The binder, a nanobody, covers a patch of strands and loops on a tail completion protein from an uncultured Caudovirales phage, and reaches a neighboring helix. Every structure and outcome here is a computed prediction, with no assay behind it.

Target: MPASSIAVDVRGVLKTQLASITANVYDVIPESPIVPFAAVLPMNPYLEIEVFTKNTVRTKVNLMIVVGVASYSNAASLDNIEQLIISILAALPAGYEIGNISNPTPQLLASGSEVLAAEIEVTTRYTQTN

Starting binder: QVQLVESGGGLVQAGGSLRLSCAASGYTSSILLMGWFRQAPGKEREGVAAMQSSSSSTLYADSVKGRFTISRDKGKNTVYLQMDSLKPEDTATYYCAAVVLLDYDSLGYHWGQGTQVTVSS

The predicted pose of the binder on its target:
Amino acid sequence: MPASSIAVDVRGVLKTQLASITANVYDVIPESPIVPFAAVLPMNPYLEIEVFTKNTVRTKVNLMIVVGVASYSNAASLDNIEQLIISILAALPAGYEIGNISNPTPQLLASGSEVLAAEIEVTTRYTQTN
Amino acid sequence: QVQLVESGGGLVQAGGSLRLSCAASGYTSSILLMGWFRQAPGKEREGVAAMQSSSSSTLYADSVKGRFTISRDKGKNTVYLQMDSLKPEDTATYYCAAVVLLDYDSLGYHWGQGTQVTVSS
Repeated sequence: MPASSIAVDVRGVLKTQLASITANVYDVIPESPIVPFAAVLPMNPYLEIEVFTKNTVRTKVNLMIVVGVASYSNAASLDNIEQLIISILAALPAGYEIGNISNPTPQLLASGSEVLAAEIEVTTRYTQTN
Repeated sequence: QVQLVESGGGLVQAGGSLRLSCAASGYTSSILLMGWFRQAPGKEREGVAAMQSSSSSTLYADSVKGRFTISRDKGKNTVYLQMDSLKPEDTATYYCAAVVLLDYDSLGYHWGQGTQVTVSS
């Protein structure tokens, strides 16, 4: 793997921080994710170049943290996902901007199980020097 | 691999115009941004204008805003730099550049060979 990259130095670092909150941290949401989970996904647009000099690129990196909890009852599930969201926001590395947080919604998995899921929009900057 | 070929440089009197072209070839789907740098003798290479592939949003150096316009032809992976109201201080070698997305989302620079723009007073 390269010594400096967005996959390692941005998404990888974020995943490591989220692993302190939940054991189930994904790059790609599997068909049957283990709850509670967090997944770190690129948004659209994923990368926006802000600075482009001879030997430096600064990139705005737009990510979506998808969180999910078990859907046992509306009240318990809402409390659980709310606590997970709050914990994630507190664990974000320095330099993250928090965007919209979606309302939690039930999602029916291929297994037939239901999760309560939400999306947290986050943005950070990544500088690469050459 | 991405390759960049510039054209359109030359000698022009102050107040004149030139249009530079940069054609990208090779693995162009990985290009996030294309743009132009310039380097005058004894100075560092500096950014002039750039355009992001996904949004067509543009970046301009303050010294060229209102005088230079970057545009592109999506079908041919070609960007253009229209340079109007040229000044002697715009004299430089102009380089096409691209930022490409590589494995593990690392970023790579690709540079053209450069084209000379000379603005006489």

Numbering runs sequentially along each chain, not by an antibody scheme. Mutated residues are the binder's, and their contact partners are the target's. The starting binder is the first lead.

## Trial 1

Problem: L59 in CDR2 grazes target I49 and E50, and S106 in CDR3 rests on S5. Do L59I and S106G help or hurt predicted binding?

Solution: They hurt, leaving no reliable pose. Glycine may loosen the loop, but either mutation could be responsible.

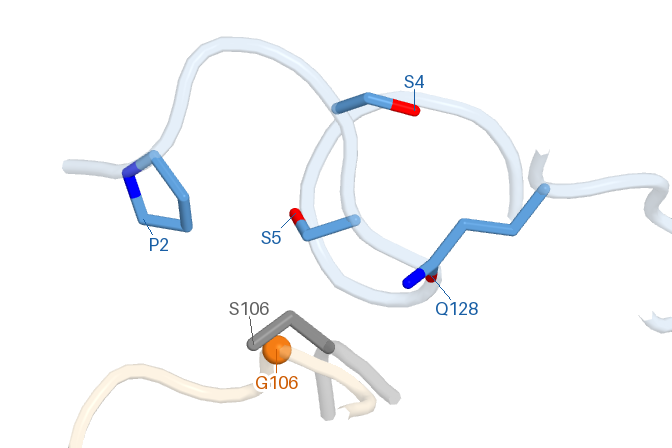
S106G, overlaid on the lead's pose near target S4, S5 and Q128, with the old side chain gray, the new orange and the target blue. These views use one predicted model apiece and draw its polar contacts as dashes; some don't hold up in repeat predictions, and the text doesn't count them.

## Trial 2

Problem: Y109 in CDR3 touches target F52, V57 and N130 and hydrogen-bonds to the backbone of T53, T56 and V57. Does Y109G with L59H raise predicted binding?

Solution: It lowers it, and the placement becomes uncertain. Glycine may leave F52 uncovered, though L59H clouds that inference.

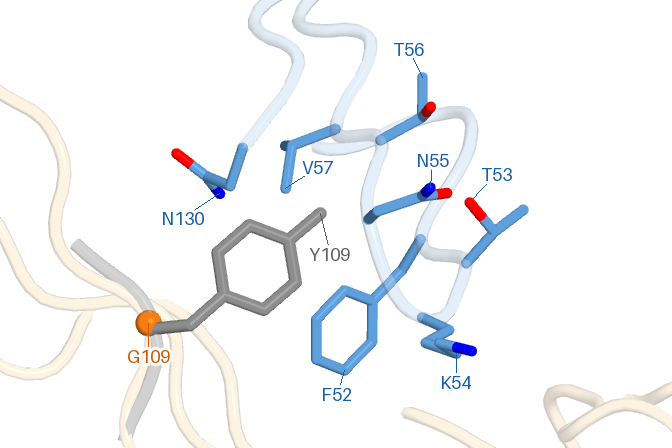
Y109G, overlaid on the lead's pose near target F52, T53 and V57.

## Trial 3

Problem: Y109F removes just the hydroxyl from that same tyrosine. What happens to predicted affinity?

Solution: It holds about steady, and the lead stays. F109 keeps only the F52 contact, so the hydrogen bonds appear dispensable.

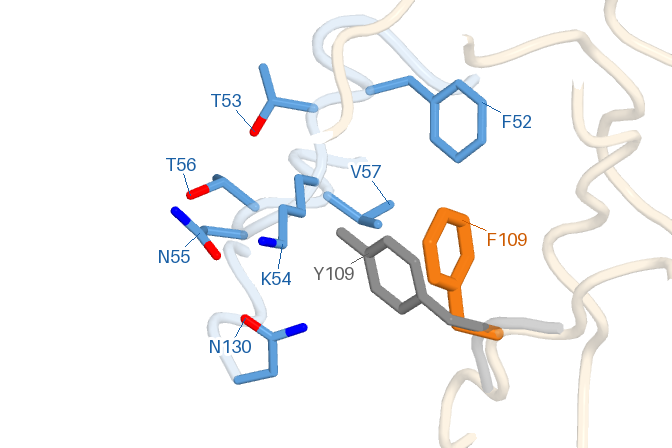
Y109F beside target F52, T53 and V57.

## Trial 4

Problem: D105 in CDR3 forms a salt bridge with target R11, hydrogen-bonds to Y46, and packs and pairs backbones with I6. Does D105L undermine the current lead's predicted binding?

Solution: Yes, and no dependable pose emerges. Leucine can neither balance arginine's charge nor accept a side-chain hydrogen bond, which probably explains the loss.

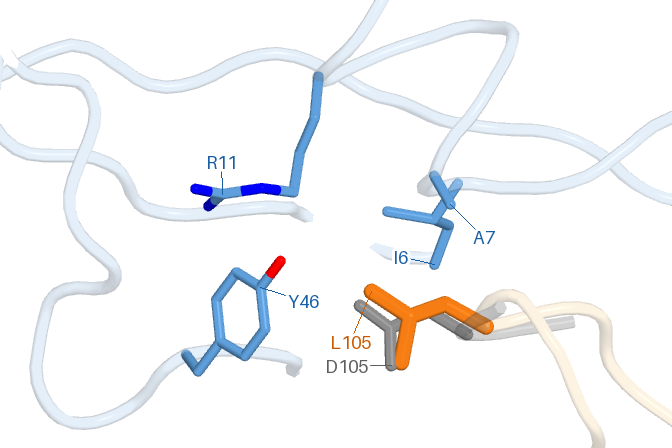
D105L near target I6, R11 and Y46.

## Trial 5

Problem: Next to S106, which touches target S5, L107 packs against V57 and Q128 and bonds to Q128 through its backbone. Do S106Y and L107A help or hurt?

Solution: They hurt predicted binding, and the pose is unresolved. Tyrosine may crowd the loop, or alanine may leave a hollow.

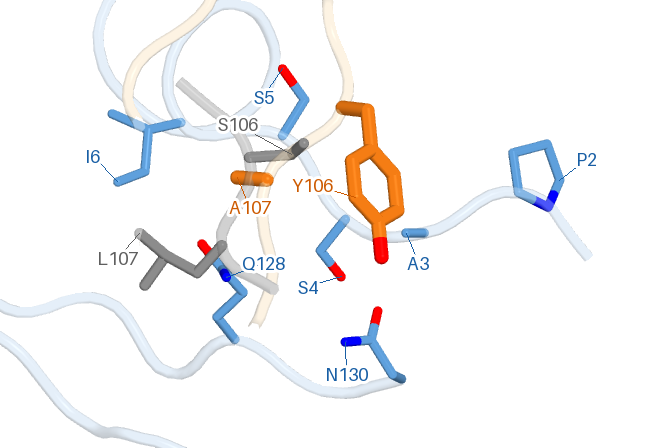
S106Y and L107A near target S5, I6 and Q128.

## Trial 6

Problem: The backbone of Y104 in CDR3 bonds to target S5 and A7. Does Y104I raise predicted binding when joined by L59K, near E50, and Y109R, over F52?

Solution: It doesn't; binding falls, with no trustworthy pose. Added positive charge near target K54 could contribute, but no mutation is isolated.

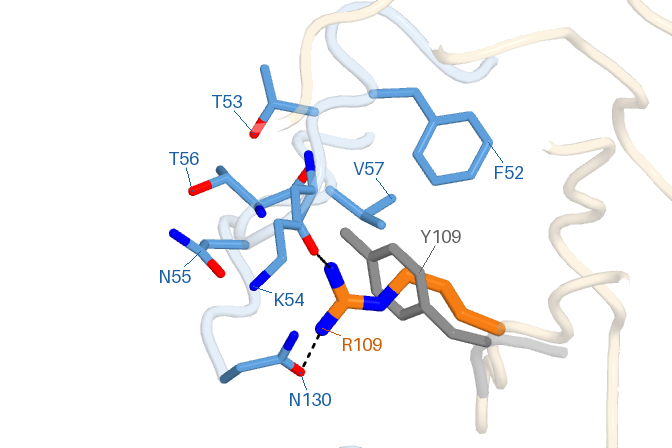
Y109R near target F52, K54 and V57.

## Trial 7

Problem: Q52 in CDR2 lies against target E48 and I49 and hydrogen-bonds to the I49 backbone. How does Q52N change predicted affinity?

Solution: It rises, making this the current lead. N52 keeps those contacts. Binder S55 now packs against and bonds to target E48, and binder L32 reaches I49, while binder R45 leaves K54. The shorter amide probably lets CDR2 settle closer to the strand.

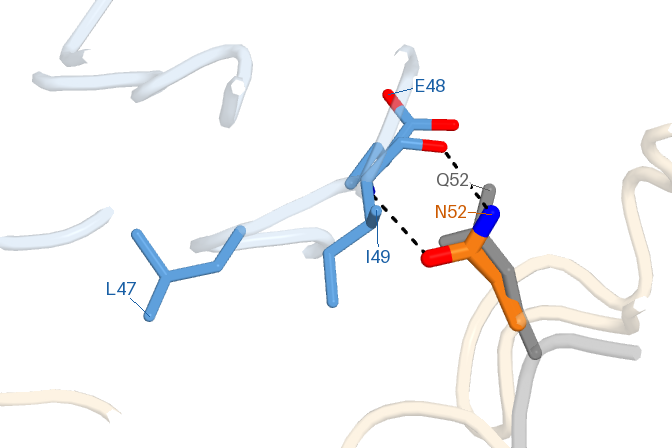
Q52N beside target L47, E48 and I49.

## Trial 8

Problem: N52 holds the target's I49 backbone, L59 now packs on E50, and Y109 covers F52, K54 and V57. Do N52A, L59S and Y109N undermine this arrangement?

Solution: Yes, predicted binding drops sharply, and no convincing pose remains. All three side chains shrink, so lost packing or the missing amide at 52 could be to blame.

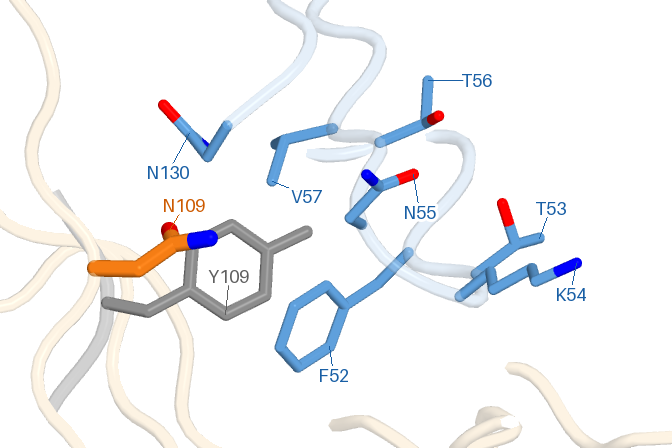
Y109N near target F52, K54 and V57.

## Trial 9

Problem: L32 in CDR1 touches target L47 and I49, Y104 bonds to S5 and A7, and L107 meets V57 and Q128. Do L32F, Y104K and L107Y help or hurt?

Solution: They hurt predicted binding badly, leaving the placement in doubt. The rings may be too bulky, or lysine may be unwelcome near the target's R11-bearing helix.

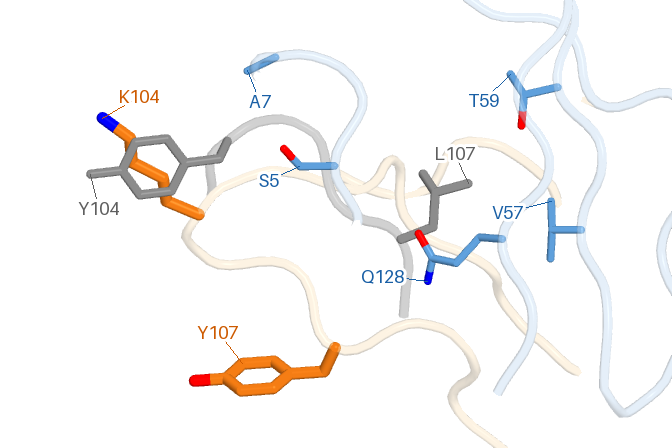
L107Y and Y104K, overlaid on the lead's pose near target S5, A7, V57 and Q128.

## Trial 10

Problem: V99 in CDR3 sits against target I49 and F52. Does V99F raise predicted binding?

Solution: It lowers it steeply, and the model finds no secure pose. Both residues are hydrophobic, so size is the likely difficulty.

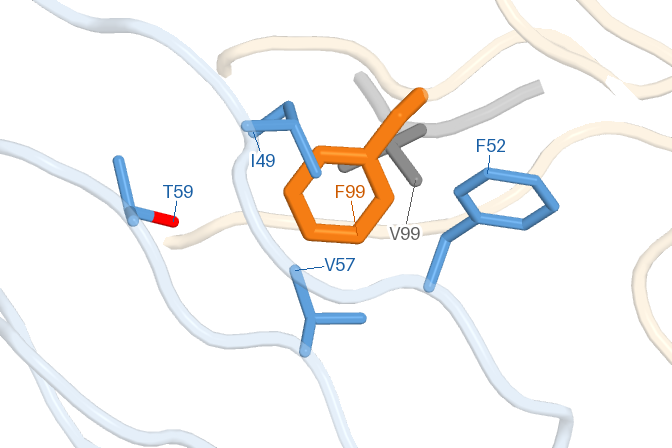
V99F near target I49, F52 and V57.

## Trial 11

Problem: Y104 and D105 hold target S5 to A7, R11 and Y46, while Y109 covers F52. What do Y104D, D105E and Y109E do to predicted affinity?

Solution: It rises, and all three enter the current lead. D104 only brushes S5 and A7. E105 keeps the bonds to I6, R11 and Y46 and packs on A7, while E109 touches F52 and bonds to N130. Binder V99 gains V57, and binder L107 gains Y126. Negative charge may suit target R11 and K54, but the credit cannot be divided.

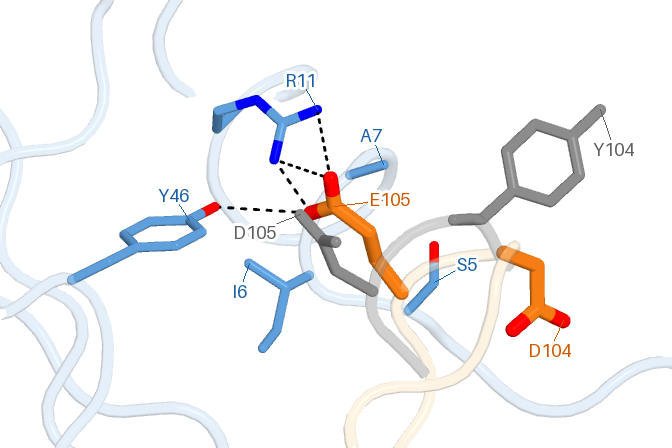
D105E and Y104D beside target A7, R11 and Y46.

## Trial 12

Problem: A97 in CDR3 touches target F52. Does A97V undermine the current lead's predicted binding?

Solution: No, it keeps pace, though it is not adopted. V97 still meets F52, while binder V99 loses V57. The extra bulk seems tolerated without benefit.

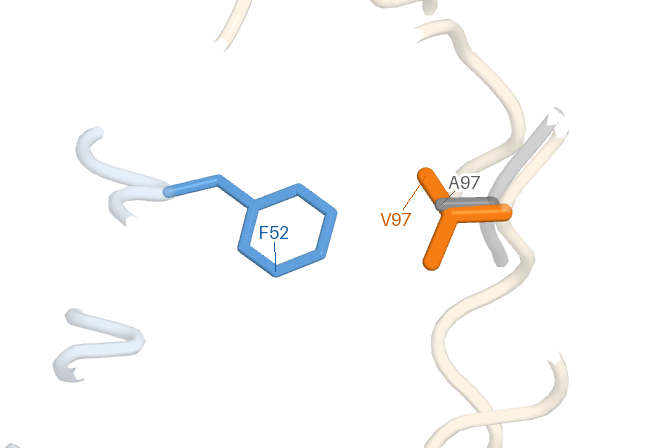
A97V beside target F52.

## Trial 13

Problem: L33 in CDR1 packs against target I49 and F52. Does L33Y help or hurt predicted binding?

Solution: It hurts greatly. Y33 keeps both partners, and binder S55 loses its bond to E48. These contacts hardly explain so large a fall, though the ring may fit poorly.

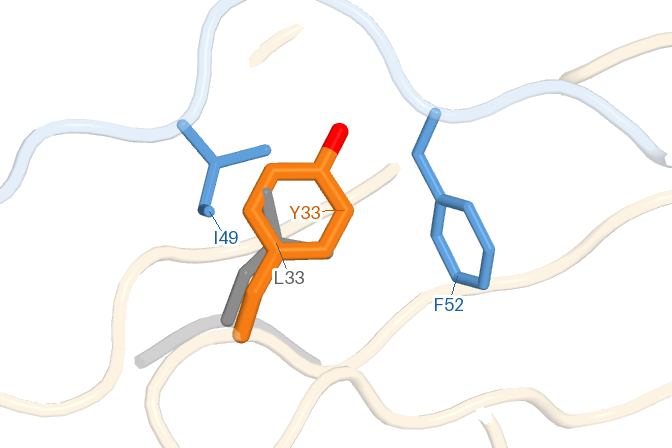
L33Y beside target I49 and F52.

## Trial 14

Problem: L32 touches target L47 and I49, and E109 touches F52 and bonds to N130. Do L32V and E109Q raise predicted binding?

Solution: They do, and both join the current lead. V32 keeps its partners, Q109 retains only F52, and binder L101 gains Y46. Valine may allow closer seating, or a neutral amide may suit F52 better. Evidently 109 needs no charge.

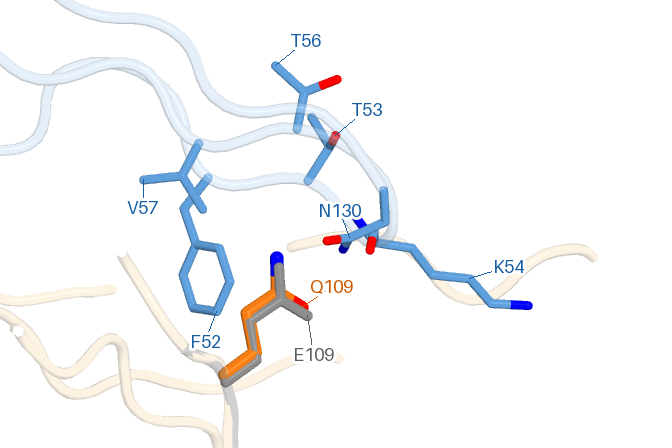
E109Q near target F52, K54 and N130.

## Trial 15

Problem: L107 now packs on target I6, V57 and Y126, with a backbone bond to Q128. How does L107I change predicted affinity?

Solution: It falls. I107 keeps these contacts and adds packing on Q128, while binder V99 gains I49 and binder L101 loses Y46. The contacts give no clear explanation; branching nearer the backbone may strain the loop.

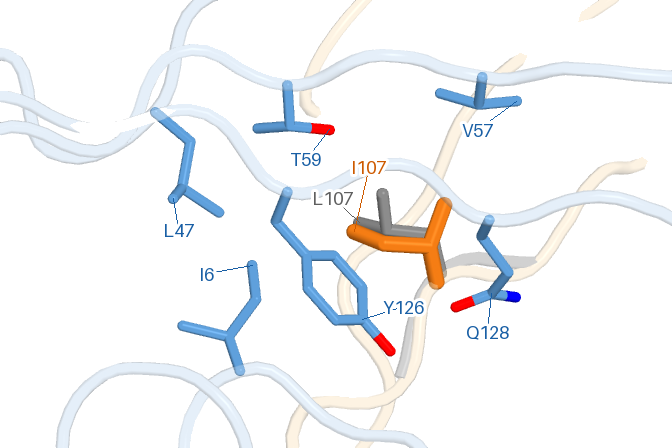
L107I among target I6, V57, Y126 and Q128.

## Trial 16

Problem: N52 bonds to target I49, E105 pairs with R11, and S106 skims S4, S5 and Q128. Do N52L, E105D and S106T undermine the current lead?

Solution: Yes, predicted binding falls heavily, with no credible pose. Aspartate served at 105 earlier, so losing the amide at 52 is a plausible, unisolated cause.

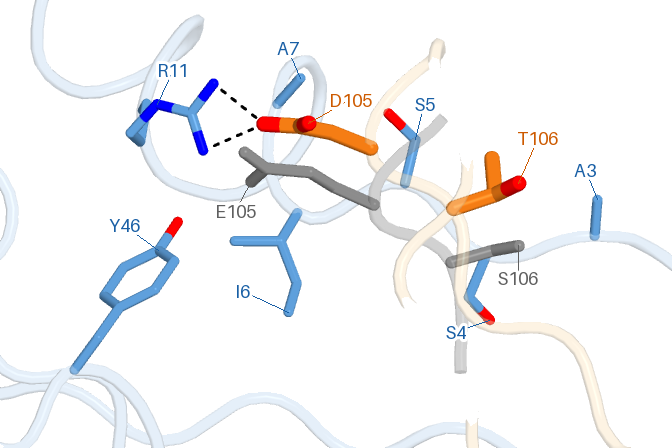
E105D and S106T near target S5, I6, R11 and Y46.

## What the target wants

The best design comes from trial 14 and carries L32V, Q52N, Y104D, D105E and Y109Q. Its predicted binding is far better than the start's, with moderate confidence in the modelled interface.

Final binder: QVQLVESGGGLVQAGGSLRLSCAASGYTSSIVLMGWFRQAPGKEREGVAAMNSSSSSTLYADSVKGRFTISRDKGKNTVYLQMDSLKPEDTATYYCAAVVLLDDESLGQHWGQGTQVTVSS

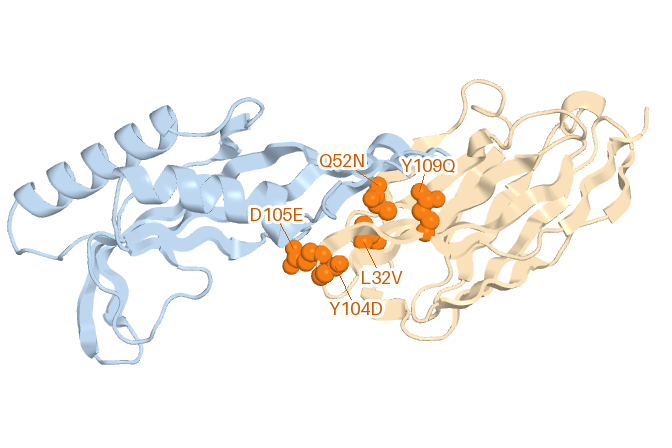
The final complex, with the target pale blue, the binder pale orange and the mutated side chains as orange spheres.

The predictions favor compact hydrophobic side chains at binder 32, 33, 97 and 99 over target L47, I49, F52 and V57, with framework F37 also covering F52. They favor asparagine at binder 52 to hold the I49 backbone, an acid at 105 facing R11 and Y46, and leucine at 107 against I6, V57 and Y126. Binder 109 accepts aromatic or long polar side chains that reach F52.

They argue against tyrosine at 33, phenylalanine at 99, leucine at 105 and isoleucine at 107. Mutations at 59 and 106, and added positive charge, appear only in combinations predicted to bind worse, so their individual effects remain uncertain.